Designing a minibinder against a PTS EIIA type-2 domain-containing protein

The target is a PTS EIIA type-2 domain-containing protein from unclassified Acidobacteriota.

Target sequence: MSSCSARQPPTRSASCTSGGTGATASSPRSSDRPPRGPNVRLNLLLAPANIFLDIPARTREEVLVYVAEQLERAGVVKRSMELVDLLLDRERLGATVVGEDTAIPHCKVPGLHGIVAAFARVSEPIQFGPEGETARLFFFVLSPEEQPAAHLQVLANIARLLRKPQVRQLFESAHDAEALAAGLVRAEAHA

Starting binder sequence: DKELLNLMLEESGNFMFLMILHKKKMVDKNDLVNFIKNQVAYLDEEAKESDSEALKEIVKRLKAMAEAAKKDMDKAKKMLEKIIKDLEKEEAEQ

In silico complex, binder last:
Amino acid sequence: MSSCSARQPPTRSASCTSGGTGATASSPRSSDRPPRGPNVRLNLLLAPANIFLDIPARTREEVLVYVAEQLERAGVVKRSMELVDLLLDRERLGATVVGEDTAIPHCKVPGLHGIVAAFARVSEPIQFGPEGETARLFFFVLSPEEQPAAHLQVLANIARLLRKPQVRQLFESAHDAEALAAGLVRAEAHA
Amino acid sequence: DKELLNLMLEESGNFMFLMILHKKKMVDKNDLVNFIKNQVAYLDEEAKESDSEALKEIVKRLKAMAEAAKKDMDKAKKMLEKIIKDLEKEEAEQ
Repeated sequence: MSSCSARQPPTRSASCTSGGTGATASSPRSSDRPPRGPNVRLNLLLAPANIFLDIPARTREEVLVYVAEQLERAGVVKRSMELVDLLLDRERLGATVVGEDTAIPHCKVPGLHGIVAAFARVSEPIQFGPEGETARLFFFVLSPEEQPAAHLQVLANIARLLRKPQVRQLFESAHDAEALAAGLVRAEAHA
Repeated sequence: DKELLNLMLEESGNFMFLMILHKKKMVDKNDLVNFIKNQVAYLDEEAKESDSEALKEIVKRLKAMAEAAKKDMDKAKKMLEKIIKDLEKEEAEQ
């Protein structure tokens, strides 16, 4: 078996291959200041591999388990059930349903190196809140403990995009992950 | 300054949504207060280059809203609602 759960993805960011020329571009930001710009845009965080359409889940827990297991298989998290526990602990503090059959499950994940976004859709709304609130659309946001400003910016970006009817329709109706991702790129370019 | 106005509308909308999430206990208060203060400081820097006295006045109101959020998020939200209405008026007059 050639897979180890402890692999680092290649960290070959543009700065790695650029050899320090990236240091000329912009002023340093304080650690408190939230980033602006493309690296917190949803289209850059939500890769097609993290888009799960019409998944076979019928309960809140099944949605969380499904997505967490996919992220474990992708090497994003070490153990899916630890992620499920973190997400459930967060839900106990306050349900993440935001109306219009949408939820934004989110949590801080110790040891995570960057923000991870994922999207799941179910065919039939499932109960996701304590007052009978339901959701079909699930936007997952997993963040390092050290990036609270970026975490908030991603949450706000999701909400802003979903206020646009054409964006909401894209997430509700897209038939495959690549088409959804391409549509999101176009929607954010025009925003 | 059409670009500054659009940025102020976008940031104010983000603050409003995050305040709604805070009321639902989905975001930490201190993280939210720090986020608002940092984004308003950025808007303040951008407004220094603006010829628009209306937008400069709106930044002053945003700074007051950010200070209010430290102690009373509901008051800050009401101030922000008024600011958003005035920004929308400015947008319509463009």

All structures and binding effects described here are computed predictions, not laboratory measurements.

Q: Trial 1 changes the starting binder's Asn14 to Asp. Asn14, in the first helix, rests against target Ala156. What does a negative charge do here?

A: It is predicted to diminish binding greatly, and the model finds no reliable placement for the binder. Partly burying a charge may be costly in this design. The starting sequence remains the parent, the best design so far.

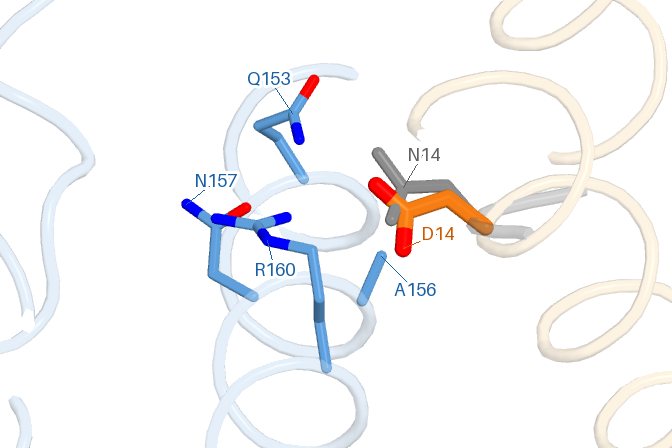
Binder Asn14 to Asp, overlaid on the parent's pose, with the old side chain gray, the new one orange, and target Gln153, Ala156, Asn157 and Arg160 blue. Here and below, any dashes link polar atoms that lie close in one sampled model; the description keeps to bonds found in a majority of the models.

Q: Binder loop residue Met26 lies against target Thr96 and His106, and its backbone hydrogen-bonds to target Arg90 and His106. How does Met26 to Val fare?

A: It ranks lower. The binder shifts, and Val26 keeps only the bond to Arg90. Valine probably lacks the reach to cover the same surface.

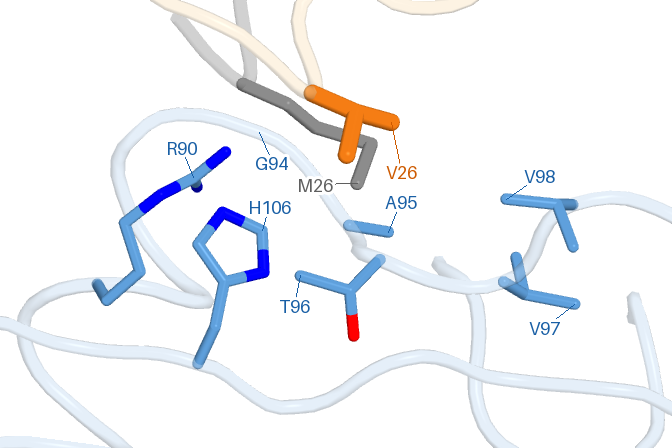
Binder Met26 to Val, with target Arg90, Thr96, Val98 and His106.

Q: Leu32, in the binder's second helix, only grazes target Leu152. What follows from Leu32 to Val?

A: The variant comes out far behind in the prediction. Val32 still grazes Leu152, but the binder moves and its Tyr42 leaves target Arg36. The local contact does not explain the loss; leucine may support the binder's own fold.

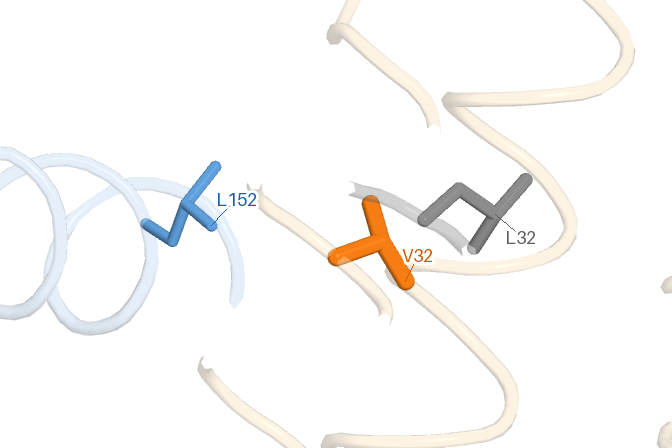
Binder Leu32 to Val, beside target Leu152.

Q: Binder Phe35, also in the second helix, nestles among target Pro34, Ala149, Leu152 and Gln153. What happens with Phe35 to Met?

A: The design is much less likely to bind, by the model, and has no dependable pose. A flexible chain presumably cannot replace the broad, rigid ring.

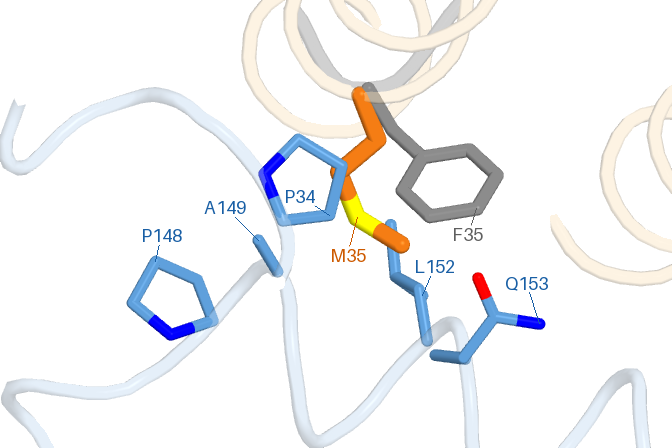
Binder Phe35 to Met, overlaid on the parent's pose, with target Pro34, Ala149, Leu152 and Gln153.

Q: Leu18, in the binder's first helix, presses against Leu152 and Ala156 on a target helix. How does Leu18 to Val compare?

A: It ranks far lower, with no convincing bound arrangement. Valine is also hydrophobic, but is probably too short to span both residues.

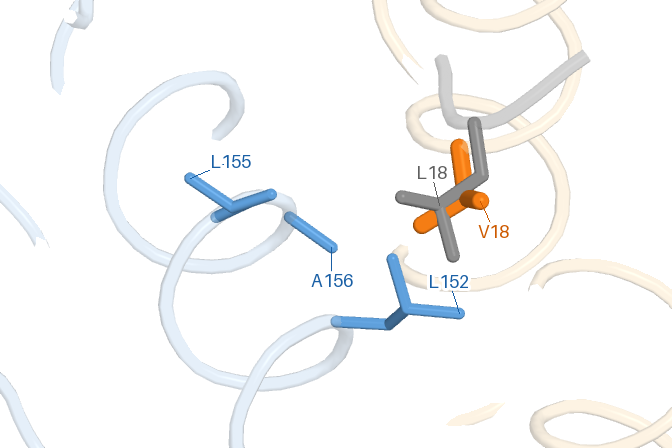
Binder Leu18 to Val, with target Leu152, Leu155 and Ala156.

Q: What about binder Leu18 to Ser, which offers the same patch a small polar group?

A: This is expected to hurt badly, and the binder's position is again uncertain. Serine likely supplies too little nonpolar surface.

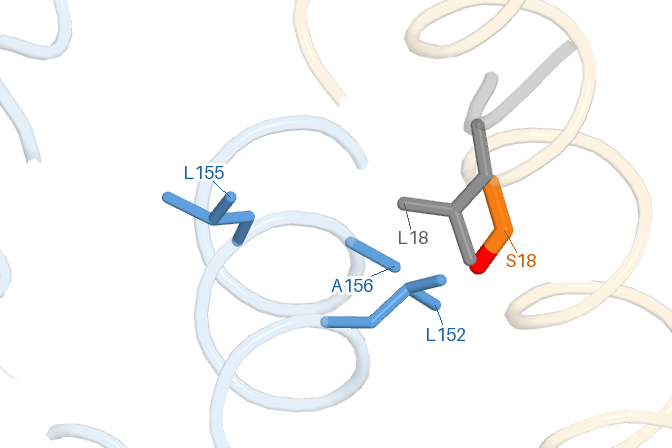
Binder Leu18 to Ser, with target Leu152, Leu155 and Ala156.

Q: And binder Leu18 to Ala, which offers that patch a small residue well suited to helices?

A: Binding is predicted to diminish sharply. Ala18 touches target Leu152 but not Ala156, the pose changes, and binder Asp31 loses its salt bridge to target Lys108. Together, these substitutions suggest that leucine's size and shape matter most. The parent keeps Leu18.

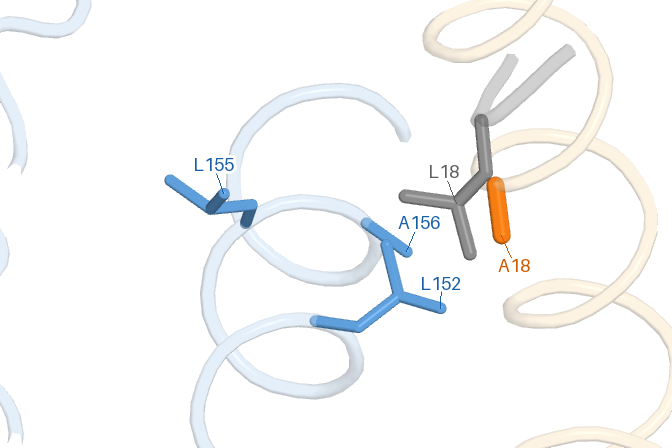
Binder Leu18 to Ala, with target Leu152, Leu155 and Ala156.

Q: Val27, in the binder's loop, contacts target Leu152. What does Val27 to Tyr do?

A: It falls far behind in the prediction. Tyr27 reaches target Leu152 and Leu155, and the shifted binder gains contacts elsewhere. However, binder Phe17, Leu18 and Leu21 lose target Ala156, Leu152 and Leu155, respectively. The larger ring seems to displace the first helix.

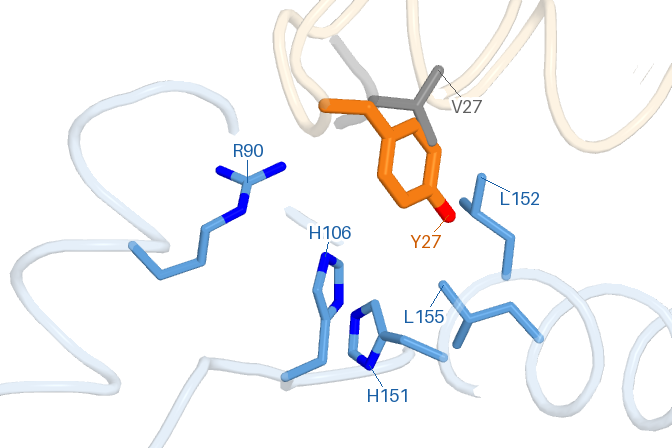
Binder Val27 to Tyr, with target His106, His151, Leu152 and Leu155.

Q: Phe17, in the binder's first helix, covers target Ala156 and Ala159. What is the effect of Phe17 to Met?

A: It is predicted to boost binding. Met17 lies along target Ala159, Arg160 and Arg163, although binder Glu10 and Asp31 lose their packing against target Arg160 and Pro148, respectively. A flexible chain may fit the arginines' nonpolar stems better than a ring does. This variant becomes the parent.

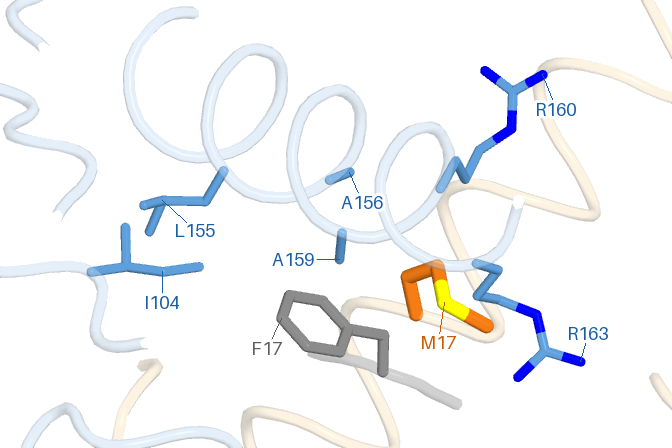
Binder Phe17 to Met, with target Ala156, Ala159, Arg160 and Arg163.

Q: Asp31, in the binder's second helix, now only brushes target Lys108, Pro148 and Leu152. How does Asp31 to Tyr fare?

A: It ranks far below the parent. Tyr31 just skims Lys108 and Leu152, though contacts appear elsewhere, including binder Lys24 with target Val98. The contacts leave the result unexplained; losing a negative charge near Lys108 may contribute.

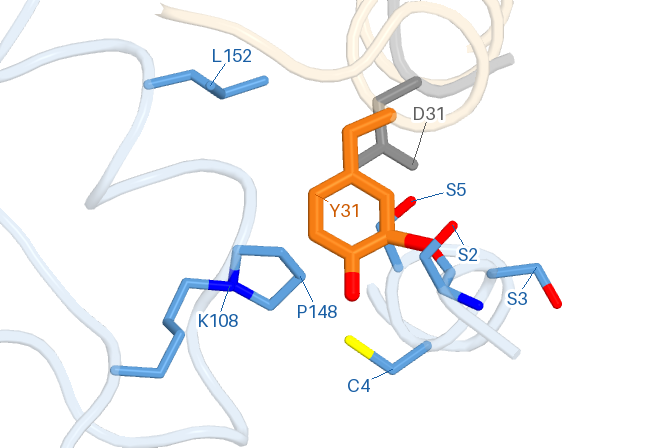
Binder Asp31 to Tyr, with target Lys108, Pro148, Leu152 and Ser2 through Ser5.

Q: In this parent, binder Asn14 touches target Ala156 and hydrogen-bonds to target Arg160. What comes of Asn14 to Val?

A: The substitution is expected to hurt greatly. Val14 meets target Ala156, Ala159 and Arg160 without the hydrogen bond. The binder repositions and makes other contacts, but its Met17 loses target Arg160 and Arg163. A polar side chain may help keep this helix aligned.

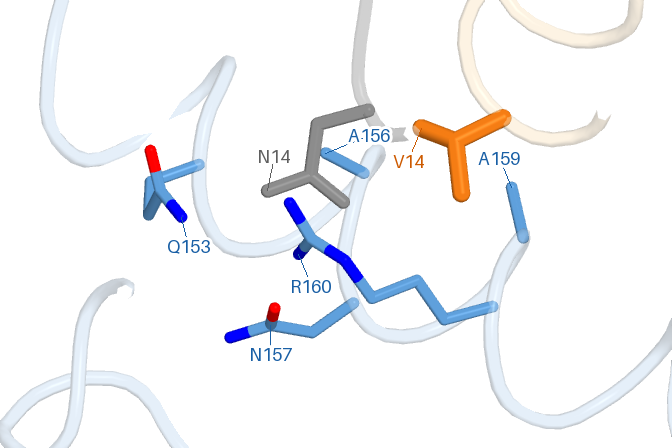
Binder Asn14 to Val, with target Ala156, Ala159 and Arg160.

Q: Glu45, in the binder's second helix, has no consistent contact with the target. Does Glu45 to Tyr matter?

A: It comes out ahead in the prediction. Tyr45 settles against Arg33 and Pro34 in a target loop. Binder Ala41 also meets Pro34, and binder Glu46 forms a salt bridge with Arg33. The ring probably extends the interface by giving proline and arginine a flat surface to lie on. Tyr45 joins Met17 in the parent.

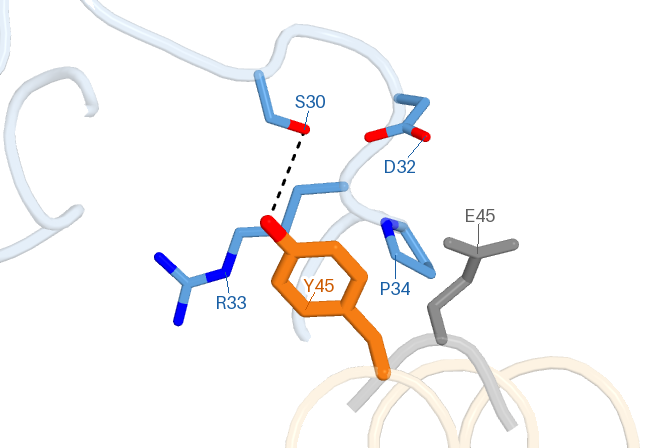
Binder Glu45 to Tyr, with target Ser30, Asp32, Arg33 and Pro34.

Q: Glu10, in the binder's first helix, forms a salt bridge with target Arg41. What does Glu10 to Asn change?

A: Predicted binding stays about the same. Asn10 hydrogen-bonds to target Arg160 through its backbone and side chain, perhaps offsetting the lost bridge. The parent keeps Glu10.

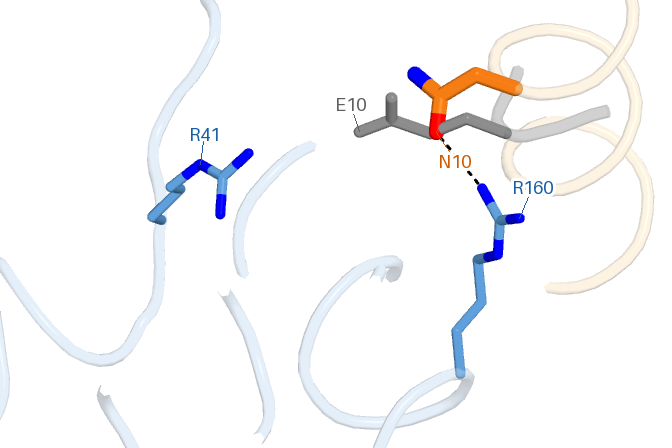
Binder Glu10 to Asn, with target Arg41 and Arg160.

Q: Gln39, in the binder's second helix, makes only glancing contact with target Gly37. How does Gln39 to Lys compare?

A: The design is more likely to bind, by the model. Lys39 hydrogen-bonds to target Gln153 and the backbone of target Pro38. Its longer reach plausibly lets it link the target's helix and loop. The parent now carries Lys39 too.

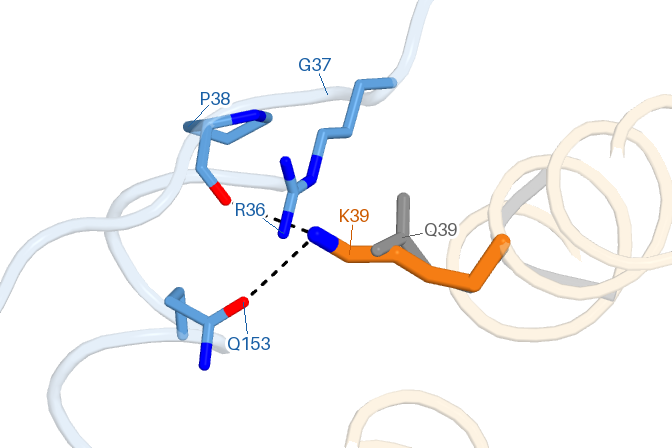
Binder Gln39 to Lys, with target Arg36, Gly37, Pro38 and Gln153.

Q: Binder Asn14 still touches target Ala156 and bonds to target Arg160. What does Asn14 to Asp do in this parent?

A: It ranks about level and is not adopted. Asp14 keeps Ala156, hydrogen-bonds to target Gln153 and forms a salt bridge with Arg160. Meanwhile, binder Met17 loses Arg160 and binder Lys39 loses target Pro38. The contrast with trial 1 suggests that the substitutions adopted since then steady the interface enough to accommodate the charge.

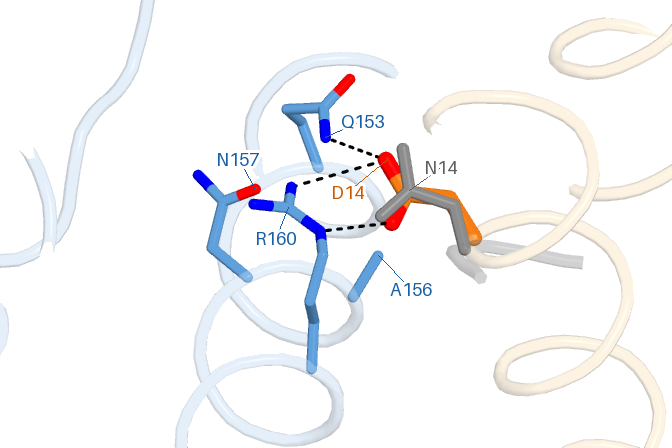
Binder Asn14 to Asp, with target Gln153, Ala156, Asn157 and Arg160.

Q: Asn30, early in the binder's second helix, has no lasting target contact. What about Asn30 to Asp?

A: It is expected neither to help nor to hurt. Asp30 also lacks a target partner, which probably explains why. Asn30 stays.

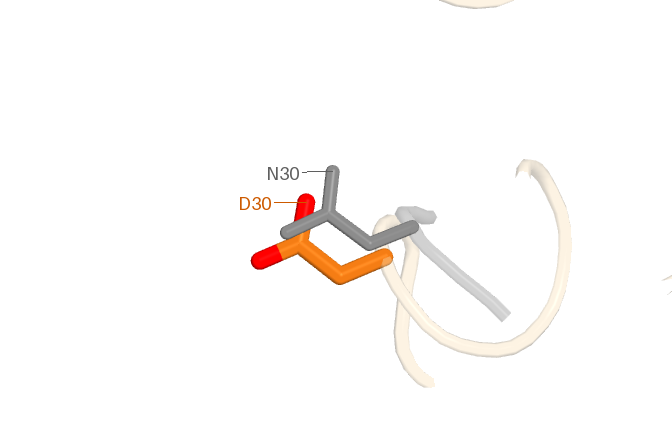
Binder Asn30 to Asp, with no target residue near enough to show.

Q: Leu7, in the binder's first helix, leans on target Arg36. What follows from Leu7 to Glu?

A: The prediction is roughly a tie. Glu7 forms a salt bridge with Arg36 and binder Tyr42 gains a hydrogen bond to it, while binder Glu46 loses its bridge to target Arg33. These changes may cancel out. Leu7 is retained.

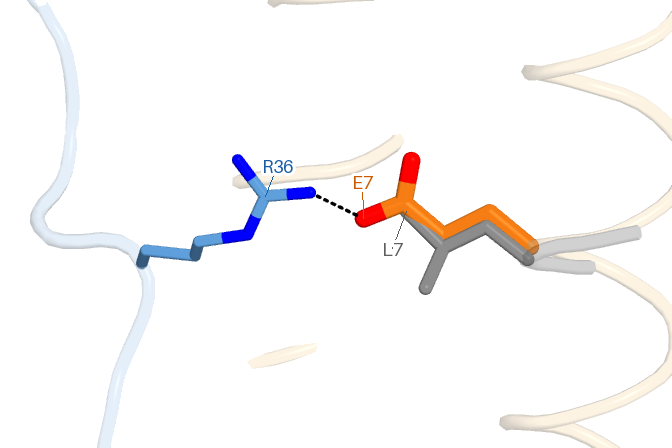
Binder Leu7 to Glu, beside target Arg36.

Q: Binder Glu10 now forms salt bridges with target Arg41 and Arg160. How does Glu10 to Asn fare in this setting?

A: It ranks about even with the parent, which stays unchanged. Asn10 again bonds to Arg160 through backbone and side chain, suggesting that a neutral polar residue can stand in for the charge.

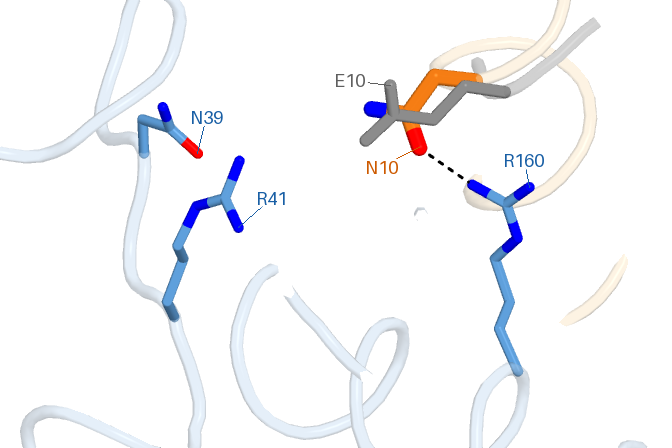
Binder Glu10 to Asn, with target Asn39, Arg41 and Arg160.

The best design overall combines Phe17 to Met, Glu45 to Tyr and Gln39 to Lys. It ranks far higher than the start, and its interface is predicted with confidence.

Final binder sequence: DKELLNLMLEESGNFMMLMILHKKKMVDKNDLVNFIKNKVAYLDYEAKESDSEALKEIVKRLKAMAEAAKKDMDKAKKMLEKIIKDLEKEEAEQ

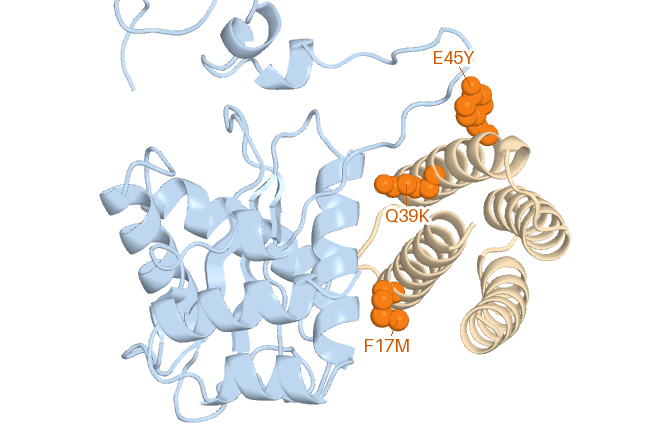
The whole final complex, with the target pale blue, the binder pale orange and side chains that differ from the start as orange spheres.

The predictions favor a binder that covers the target helix around Leu152 and Ala156 with well-fitted hydrophobic side chains: leucine at binder position 18, phenylalanine at 35 and a compact valine at 27. They favor flexible methionine at 17, along target Ala159, Arg160 and Arg163, and at 26, against target Thr96, Val98 and His106. Toward the target loop, they prefer an aromatic ring at 45 for target Arg33 and Pro34, and a long hydrogen-bond donor at 39 for target Pro38 and nearby Gln153.

Binder position 14 does best with a small polar residue, and asparagine is more dependable than aspartate. Positions 7, 10 and 30 tolerate the alternatives tried. The predictions argue against shortening binder Leu18, Met26 or Leu32, removing the ring at 35, putting valine at 14, or placing tyrosine at 27 or 31.